# Side-chain swaps in a nanobody against phosphocarrier protein HPr

Target, phosphocarrier protein HPr from Actinomycetota: MREEITITNPAGLHARPAAEFVKRAKASASNISVTANDKTVNAKSMLGILKLGATLGTTVTIEVDGDDAGEVLEDFRELLSEEG

Starting nanobody, numbered sequentially along the chain: QVQLQESGGGLVQPGSSLRLSCAASGFMFSLHDMHWVRQAPGKGPEWVSIISSDGSNINYATSVKGRFSISRDNPSKTLYLQMNSLRPEDSAVYYCARSTYRGSPDNWERAFIKYRGQGTQVTVSS

Predicted starting complex, target first:
């Protein structure tokens, strides 16, 4: 399952939002990749997520390969939104 | 989509017990704190209990402490409320609610507004 999400969280994928993102990715048995700024990284790698440089207004493509893809994408959608 | 469905309510006599269930789907249940909130007719919502995502931290409203027990089963994505020694003042619609990412025990109202089920009616009548 693949989804494009535009970041509306002011902090982007940095600091605490990045840590929460990686925590959720690690809690899943699925294979999860994130593409932004012409880079594709493993969502379970904190260093990978930080190197994306994904900030407010960046559109990320998240690909989840596993049975929990809908739940994982729901949590990521909420985390990346300002209202999350 | 976050989905929560409460069940297990009913009409009981004072002193009875009931066990409420809340079936969760559409989100990573094991990563979220959960609340029970109740609302009697003509009253505002009243917080009942919170359980942390891993079940390690539990708190109750003073009105139910010692009588109610919250629990969760993360593999089955189910939240429970065991209600013992029920009283007429416990009569309400009971809702489960999921904490927001920025929520805390003090922010149960935001959870109730944003992420709750349809409720289950508990009526305790003499």
């Amino acid at each position: 399952m693949r989804e494009e999400i535009t970041i509306t969280n002011p902090a982007g994928l940095h600091a605490r939002p990045a840590a929460e993102f990686v925590k959720r990715a690690k809690a899943s048995a699925s294979n999860i990749s994130v593409t932004a700024n012409d880079k594709t990284v493993n969502a379970k790698s904190m260093l990978g997520i930080l190197k994306l440089g994904a900030t407010l207004g960046t559109t990320v493509t998240i690909e989840v390969d596993g049975d929990d893809a809908g739940e994982v994408l729901e949590d990521f959608r909420e985390l990346l939104s300002e209202e999350g | 989509q976050v989905q929560l469905q409460e069940s297990g309510g009913g009409l009981v006599q004072p002193g009875s017990s009931l066990r409420l269930s809340c079936a969760a789907s559409g989100f990573m249940f094991s990563l979220h704190d959960m609340h029970w909130v109740r609302q009697a007719p003509g009253k505002g919502p009243e917080w009942v209990s919170i359980i942390s995502s891993d079940g390690s931290n539990i708190n109750y409203a003073t009105s139910v402490k010692g009588r109610f027990s919250i629990s969760r089963d993360n593999p089955s994505k189910t939240l429970y409320l065991q209600m013992n020694s029920l009283r007429p003042e416990d009569s309400a619609v009971y809702y489960c609610a999921r904490s927001t990412y920025r929520g805390s025990p003090d922010n149960w109202e935001r959870a109730f507004i944003k992420y709750r089920g349809q409720g289950t009616q508990v009526t305790v009548s003499s």

All structures and binding effects described here are computed predictions, not measurements.

## Tyrosine 101 to arginine

In a word, the prediction for tyrosine 101 to arginine is worse. In the binder's CDR3 loop, Tyr101 lies against target Glu78, Leu79 and Gly84, whereas the mutant cannot be placed reliably. A charged group probably suits the nonpolar Leu79 poorly. The starting nanobody remains the working design.

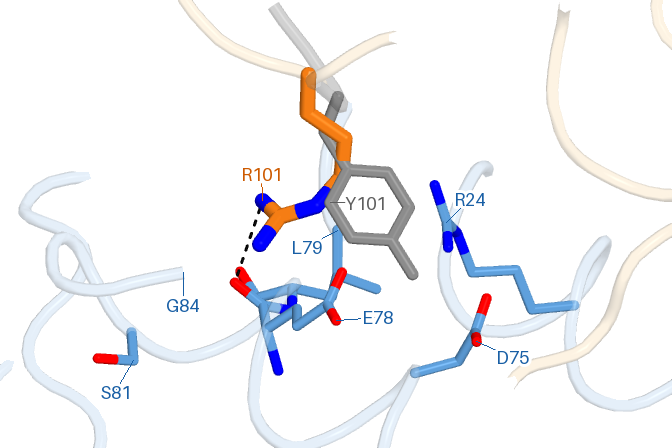
Tyrosine 101 to arginine, with the old side chain gray, the new one orange, and target residues including Glu78, Leu79 and Gly84 blue. Dashes in these pictures mark polar contacts in a single prediction; the text goes by what most predictions agree on, which may be fewer bonds.

## Serine 30 to lysine

Swapping serine 30 to lysine should leave predicted binding about the same. Ser30, in CDR1, has no stable partner. Lysine touches target Ala27 and hydrogen-bonds to its backbone, but binder Met28 loses contact with target Arg24. Gain and loss may cancel, and serine stays.

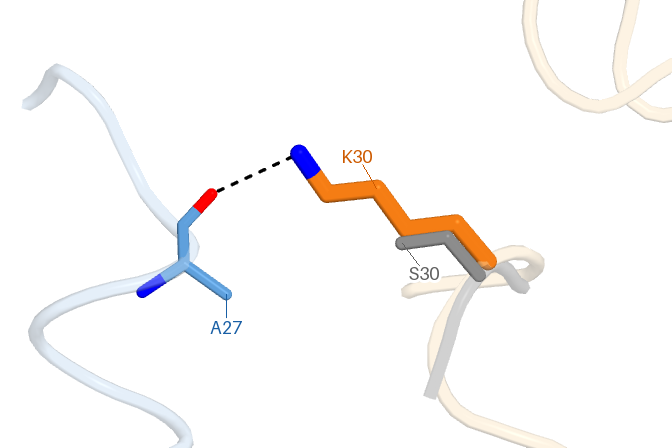
Serine 30 to lysine, beside target Ala27.

## Arginine 102 to asparagine

Applied to the working design, arginine 102 to asparagine is predicted to be neutral. Arg102, in CDR3, rests on target Gly84 and hydrogen-bonds to its backbone, while asparagine only grazes target Glu82, Glu83 and Gly84. Arginine's hold on the chain end therefore seems to add little. The swap is not kept.

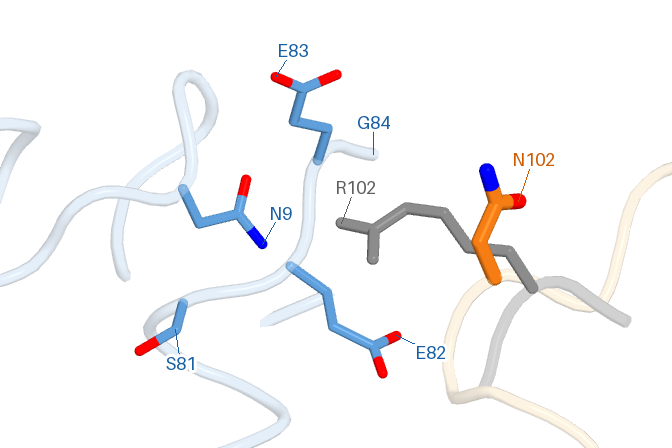
Arginine 102 to asparagine, near target Glu82, Glu83 and Gly84.

## Arginine 98 to histidine

The modelled effect of arginine 98 to histidine is to weaken binding. Arg98, in CDR3, forms a salt bridge with target Glu78, and the mutant has no dependable binding geometry. Histidine, shorter and mostly uncharged, probably cannot replace that pairing, so arginine stays.

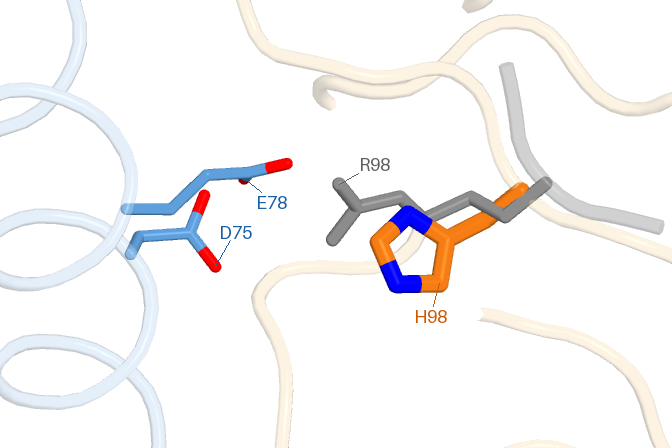
Arginine 98 to histidine, with target Asp75 and Glu78.

## Glutamate 109 to glycine

Glutamate 109 to glycine, set against the working design, computes as roughly equivalent. Neither residue at this CDR3 position steadily touches the target, which may explain why removing the charge matters little. Glutamate is retained.

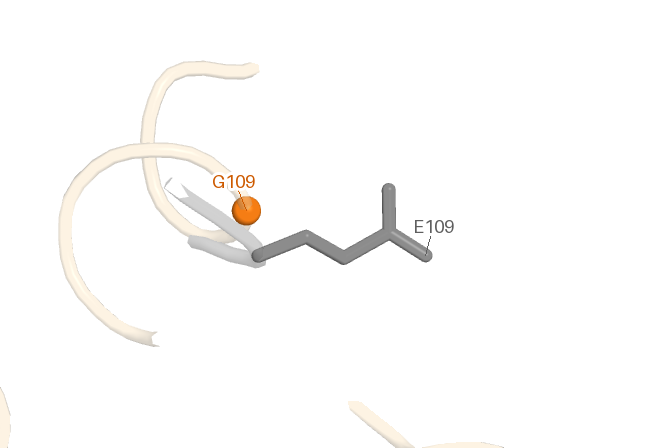
Glutamate 109 to glycine, with no target residue close enough to draw.

## Methionine 28 to histidine

The methionine 28 to histidine mutant is a far worse predicted binder than the working design. Met28, in CDR1, nestles among target Arg24, Ala27, Ser28, Glu71, Val72 and Asp75, and its backbone hydrogen-bonds to Asp75. No convincing complex emerges with histidine. This niche between helices appears to prefer a flexible, nonpolar chain to a polar ring, and methionine stays.

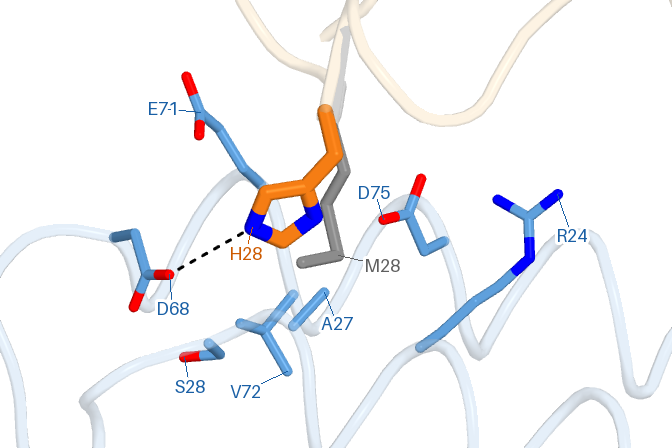
Methionine 28 to histidine, among target Arg24, Ala27, Val72 and Asp75.

## Leucine 31 to phenylalanine

Summed up briefly, leucine 31 to phenylalanine is worse for predicted binding. Leu31, in CDR1, leans on target Arg24 and Ala27, while the mutant's placement is uncertain. The rigid ring may be too bulky against this helix, and the swap is dropped.

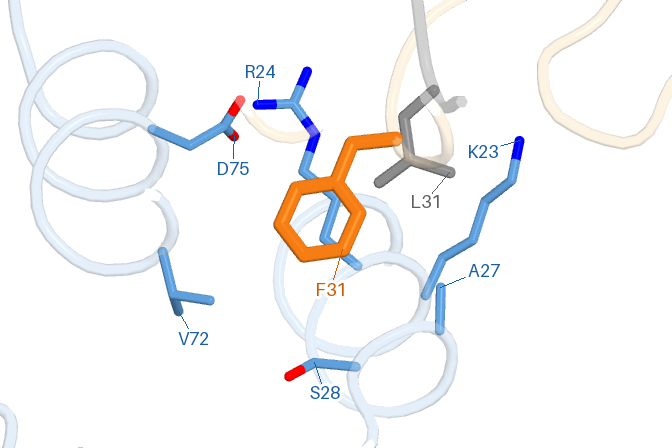
Leucine 31 to phenylalanine, near target Lys23, Arg24 and Ala27.

## Lysine 114 to asparagine

Changing lysine 114 to asparagine is expected to make binding weaker. Lys114, in CDR3, hydrogen-bonds to the backbone of target Glu83. The mutant yields no trustworthy arrangement, perhaps because asparagine lacks the reach and charge that suit the target's acidic tail. Lysine stays.

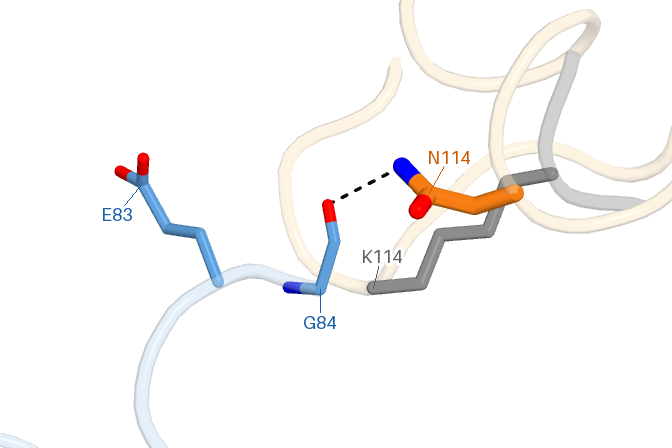
Lysine 114 to asparagine, with target Glu83 and Gly84.

## Leucine 31 to glutamine

Applied to the working design, leucine 31 to glutamine favors predicted binding. Glutamine touches target Arg24 and Ala27 as leucine does, and binder Tyr115 loses contact with target Glu78, so the contacts do not explain the gain. A slender, polar side chain may simply sit more comfortably beside the charged Arg24. Gln31 joins the working design.

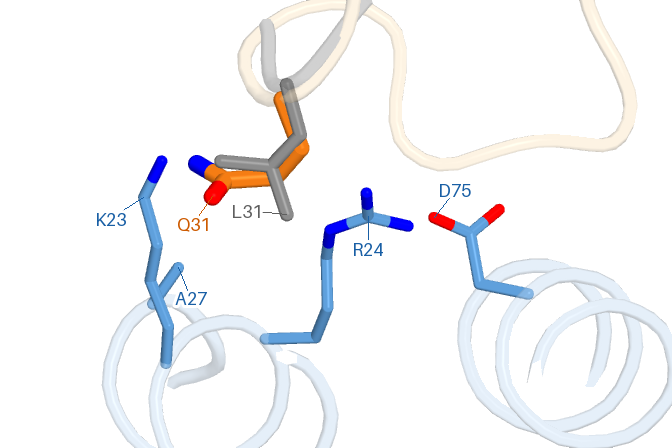
Leucine 31 to glutamine, near target Lys23, Arg24, Ala27 and Asp75.

## Tyrosine 101 to isoleucine

What tyrosine 101 to isoleucine does to modelled binding is strengthen it. Isoleucine keeps tyrosine's contacts with target Glu78 and Leu79 and adds Arg24. Elsewhere, the backbone of binder Gln31 gains a hydrogen bond to target Arg24, and binder Tyr115 regains target Glu78, although binder Met28 loses target Ala27.

Given that arginine fares worse than tyrosine here, a compact hydrophobic side chain plausibly fits best and lets the neighboring loop settle. Ile101 is carried forward.

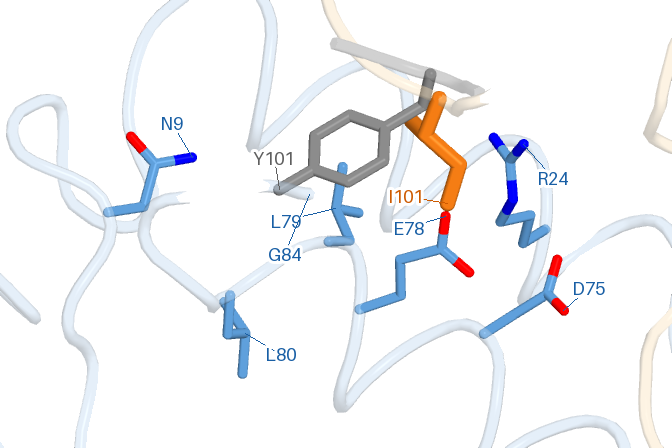
Tyrosine 101 to isoleucine, with target Arg24, Glu78 and Leu79.

## Histidine 32 to tyrosine

Histidine 32 to tyrosine, compared with the working design, computes as far worse. His32, in CDR1, sits against target Asp75 and hydrogen-bonds to it. The mutant finds no well-defined position, possibly because the longer tyrosine overshoots that carboxylate and crowds the interface. Histidine is retained.

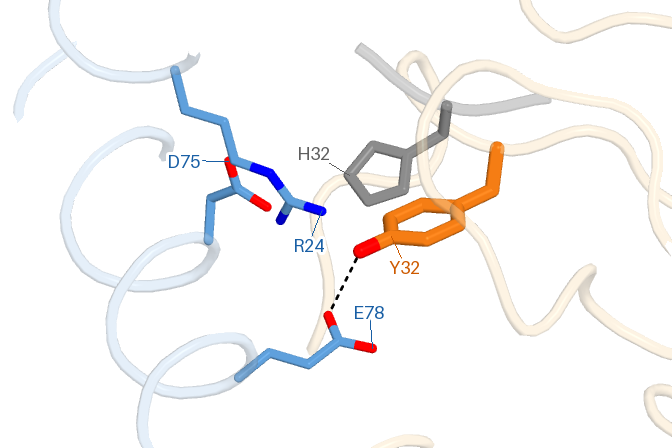
Histidine 32 to tyrosine, with target Arg24, Asp75 and Glu78.

## Glutamine 31 to tryptophan

Toward HPr, the glutamine 31 to tryptophan mutant is predicted to be a much poorer binder than the working design. Binder Gln31 contacts target Arg24 and bonds to it through its own backbone, whereas tryptophan gives no reliable complex. Together with the phenylalanine result, this suggests little room for aromatic rings. Glutamine stays.

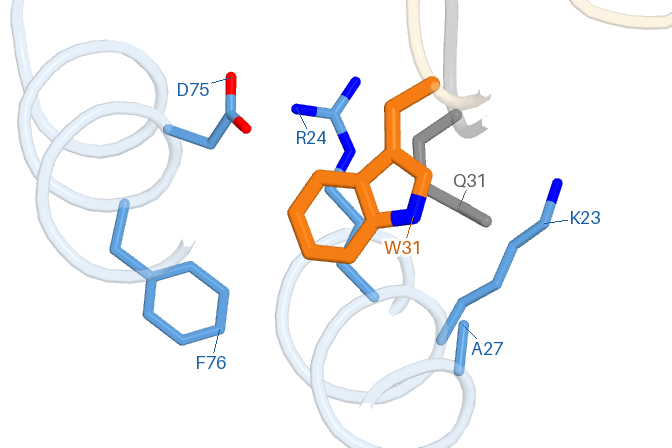
Glutamine 31 to tryptophan, near target Arg24, Ala27 and Phe76.

## Phenylalanine 27 to leucine

In short, the prediction for phenylalanine 27 to leucine is far worse. Phe27, in CDR1, only brushes target Glu71, Glu74 and Asp75, and leucine brushes Glu71 alone. The larger changes lie elsewhere. Binder Met28 gains target Ala27 and Ser28 but loses Arg24 and its backbone hydrogen bond to Asp75. Binder Gln31 also gains target Ala27, while binder Tyr115 loses target Glu78.

The ring probably braces CDR1 so that its neighbors meet the target properly. Phenylalanine stays.

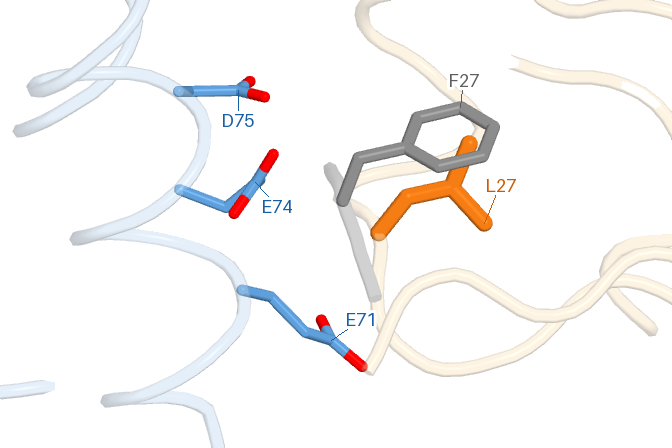
Phenylalanine 27 to leucine, with target Glu71, Glu74 and Asp75.

## Arginine 102 to tyrosine

Swapping arginine 102 to tyrosine is expected to make binding tighter. In the current working design, Arg102 hydrogen-bonds to the backbone of target Glu82. Tyrosine instead lies against target Arg16, Pro17, Leu79 and Glu83, and hydrogen-bonds to Asn9 and the Leu79 backbone. The backbone of binder Ile101 also gains a bond to target Arg16.

The ring seems to cover a partly nonpolar patch that arginine and asparagine leave unused. Tyr102 enters the working design.

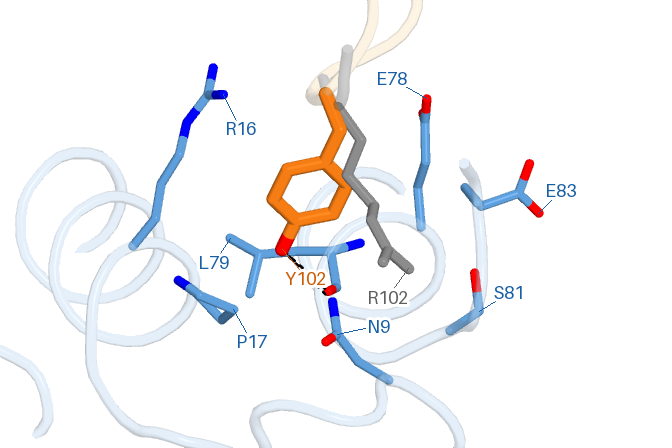
Arginine 102 to tyrosine, among target Asn9, Arg16, Pro17, Leu79 and Glu83.

## Tyrosine 102 to phenylalanine

Applied to the working design, tyrosine 102 to phenylalanine is about neutral for predicted binding. Phenylalanine keeps target Arg16, Pro17 and Leu79 and trades Glu83 for Glu20. Tyrosine's hydrogen bonds disappear, as does the bond from binder Ile101 to target Arg16, suggesting that nonpolar contact supplies most of the benefit. Tyrosine is retained.

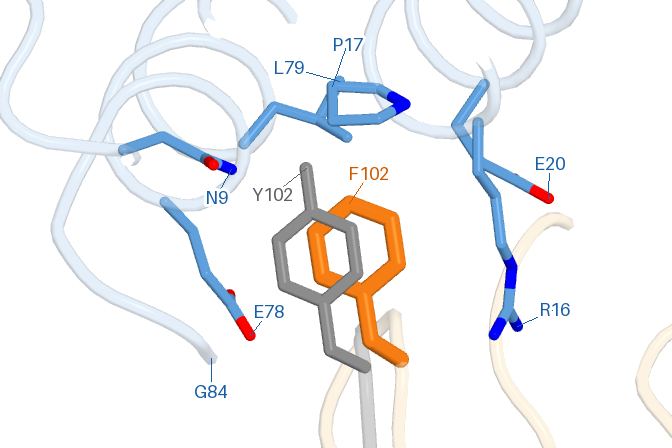
Tyrosine 102 to phenylalanine, with target Arg16, Pro17, Glu20 and Leu79.

## Tyrosine 102 to leucine

The modelled effect of tyrosine 102 to leucine is to leave binding much as it is. Leucine lacks tyrosine's hydroxyl but still meets target Arg16, Pro17 and Leu79. It also touches target Gly84, and its backbone hydrogen-bonds to Arg16 and Gly84. Binder Ile101 gains contact with target Asp75 and a backbone-to-backbone bond with Gly84. An aromatic ring thus appears optional, though the swap is not adopted.

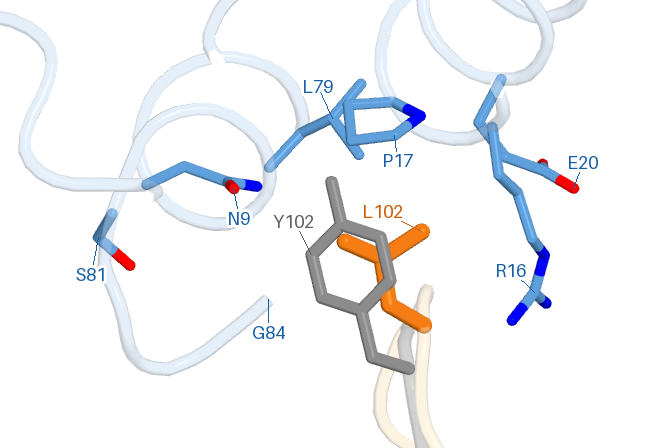
Tyrosine 102 to leucine, with target Arg16, Pro17, Leu79 and Gly84.

## The final design

The best design combines leucine 31 to glutamine, tyrosine 101 to isoleucine and arginine 102 to tyrosine. It is predicted to bind far better than the starting nanobody, and its interface is modelled with confidence.

Final sequence: QVQLQESGGGLVQPGSSLRLSCAASGFMFSQHDMHWVRQAPGKGPEWVSIISSDGSNINYATSVKGRFSISRDNPSKTLYLQMNSLRPEDSAVYYCARSTIYGSPDNWERAFIKYRGQGTQVTVSS

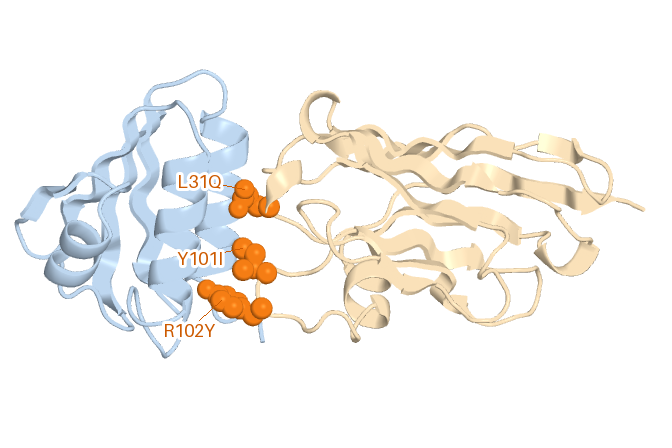
The whole final complex, with the target pale blue, the binder pale orange and the side chains that differ from the start as orange spheres.

## What HPr wants from a binder

The predictions favor a binder that complements the target's acidic helix. Binder Lys77, in the framework, and Arg98 form salt bridges with target Glu71 and Glu78, respectively, while binder His32 and the Met28 backbone hydrogen-bond to target Asp75. Binder Val2 and Tyr115 add contacts with target Glu74 and Glu78, although these positions, like Lys77, are untested.

Around these polar anchors, the predictions favor well-fitted nonpolar side chains: methionine at binder position 28, compact isoleucine at 101, and tyrosine, phenylalanine or leucine at 102 to cover target Arg16, Pro17 and Leu79. Glutamine is the best residue tried at 31. Binder Phe27 is worth keeping despite its slight contact, as is Lys114, although its bond is absent from the final interface.

The predictions disfavor aromatic bulk at binder position 31, tyrosine at 32, histidine at 28 or 98, and arginine at 101. The swaps tried at 30 and 109 offer no expected gain.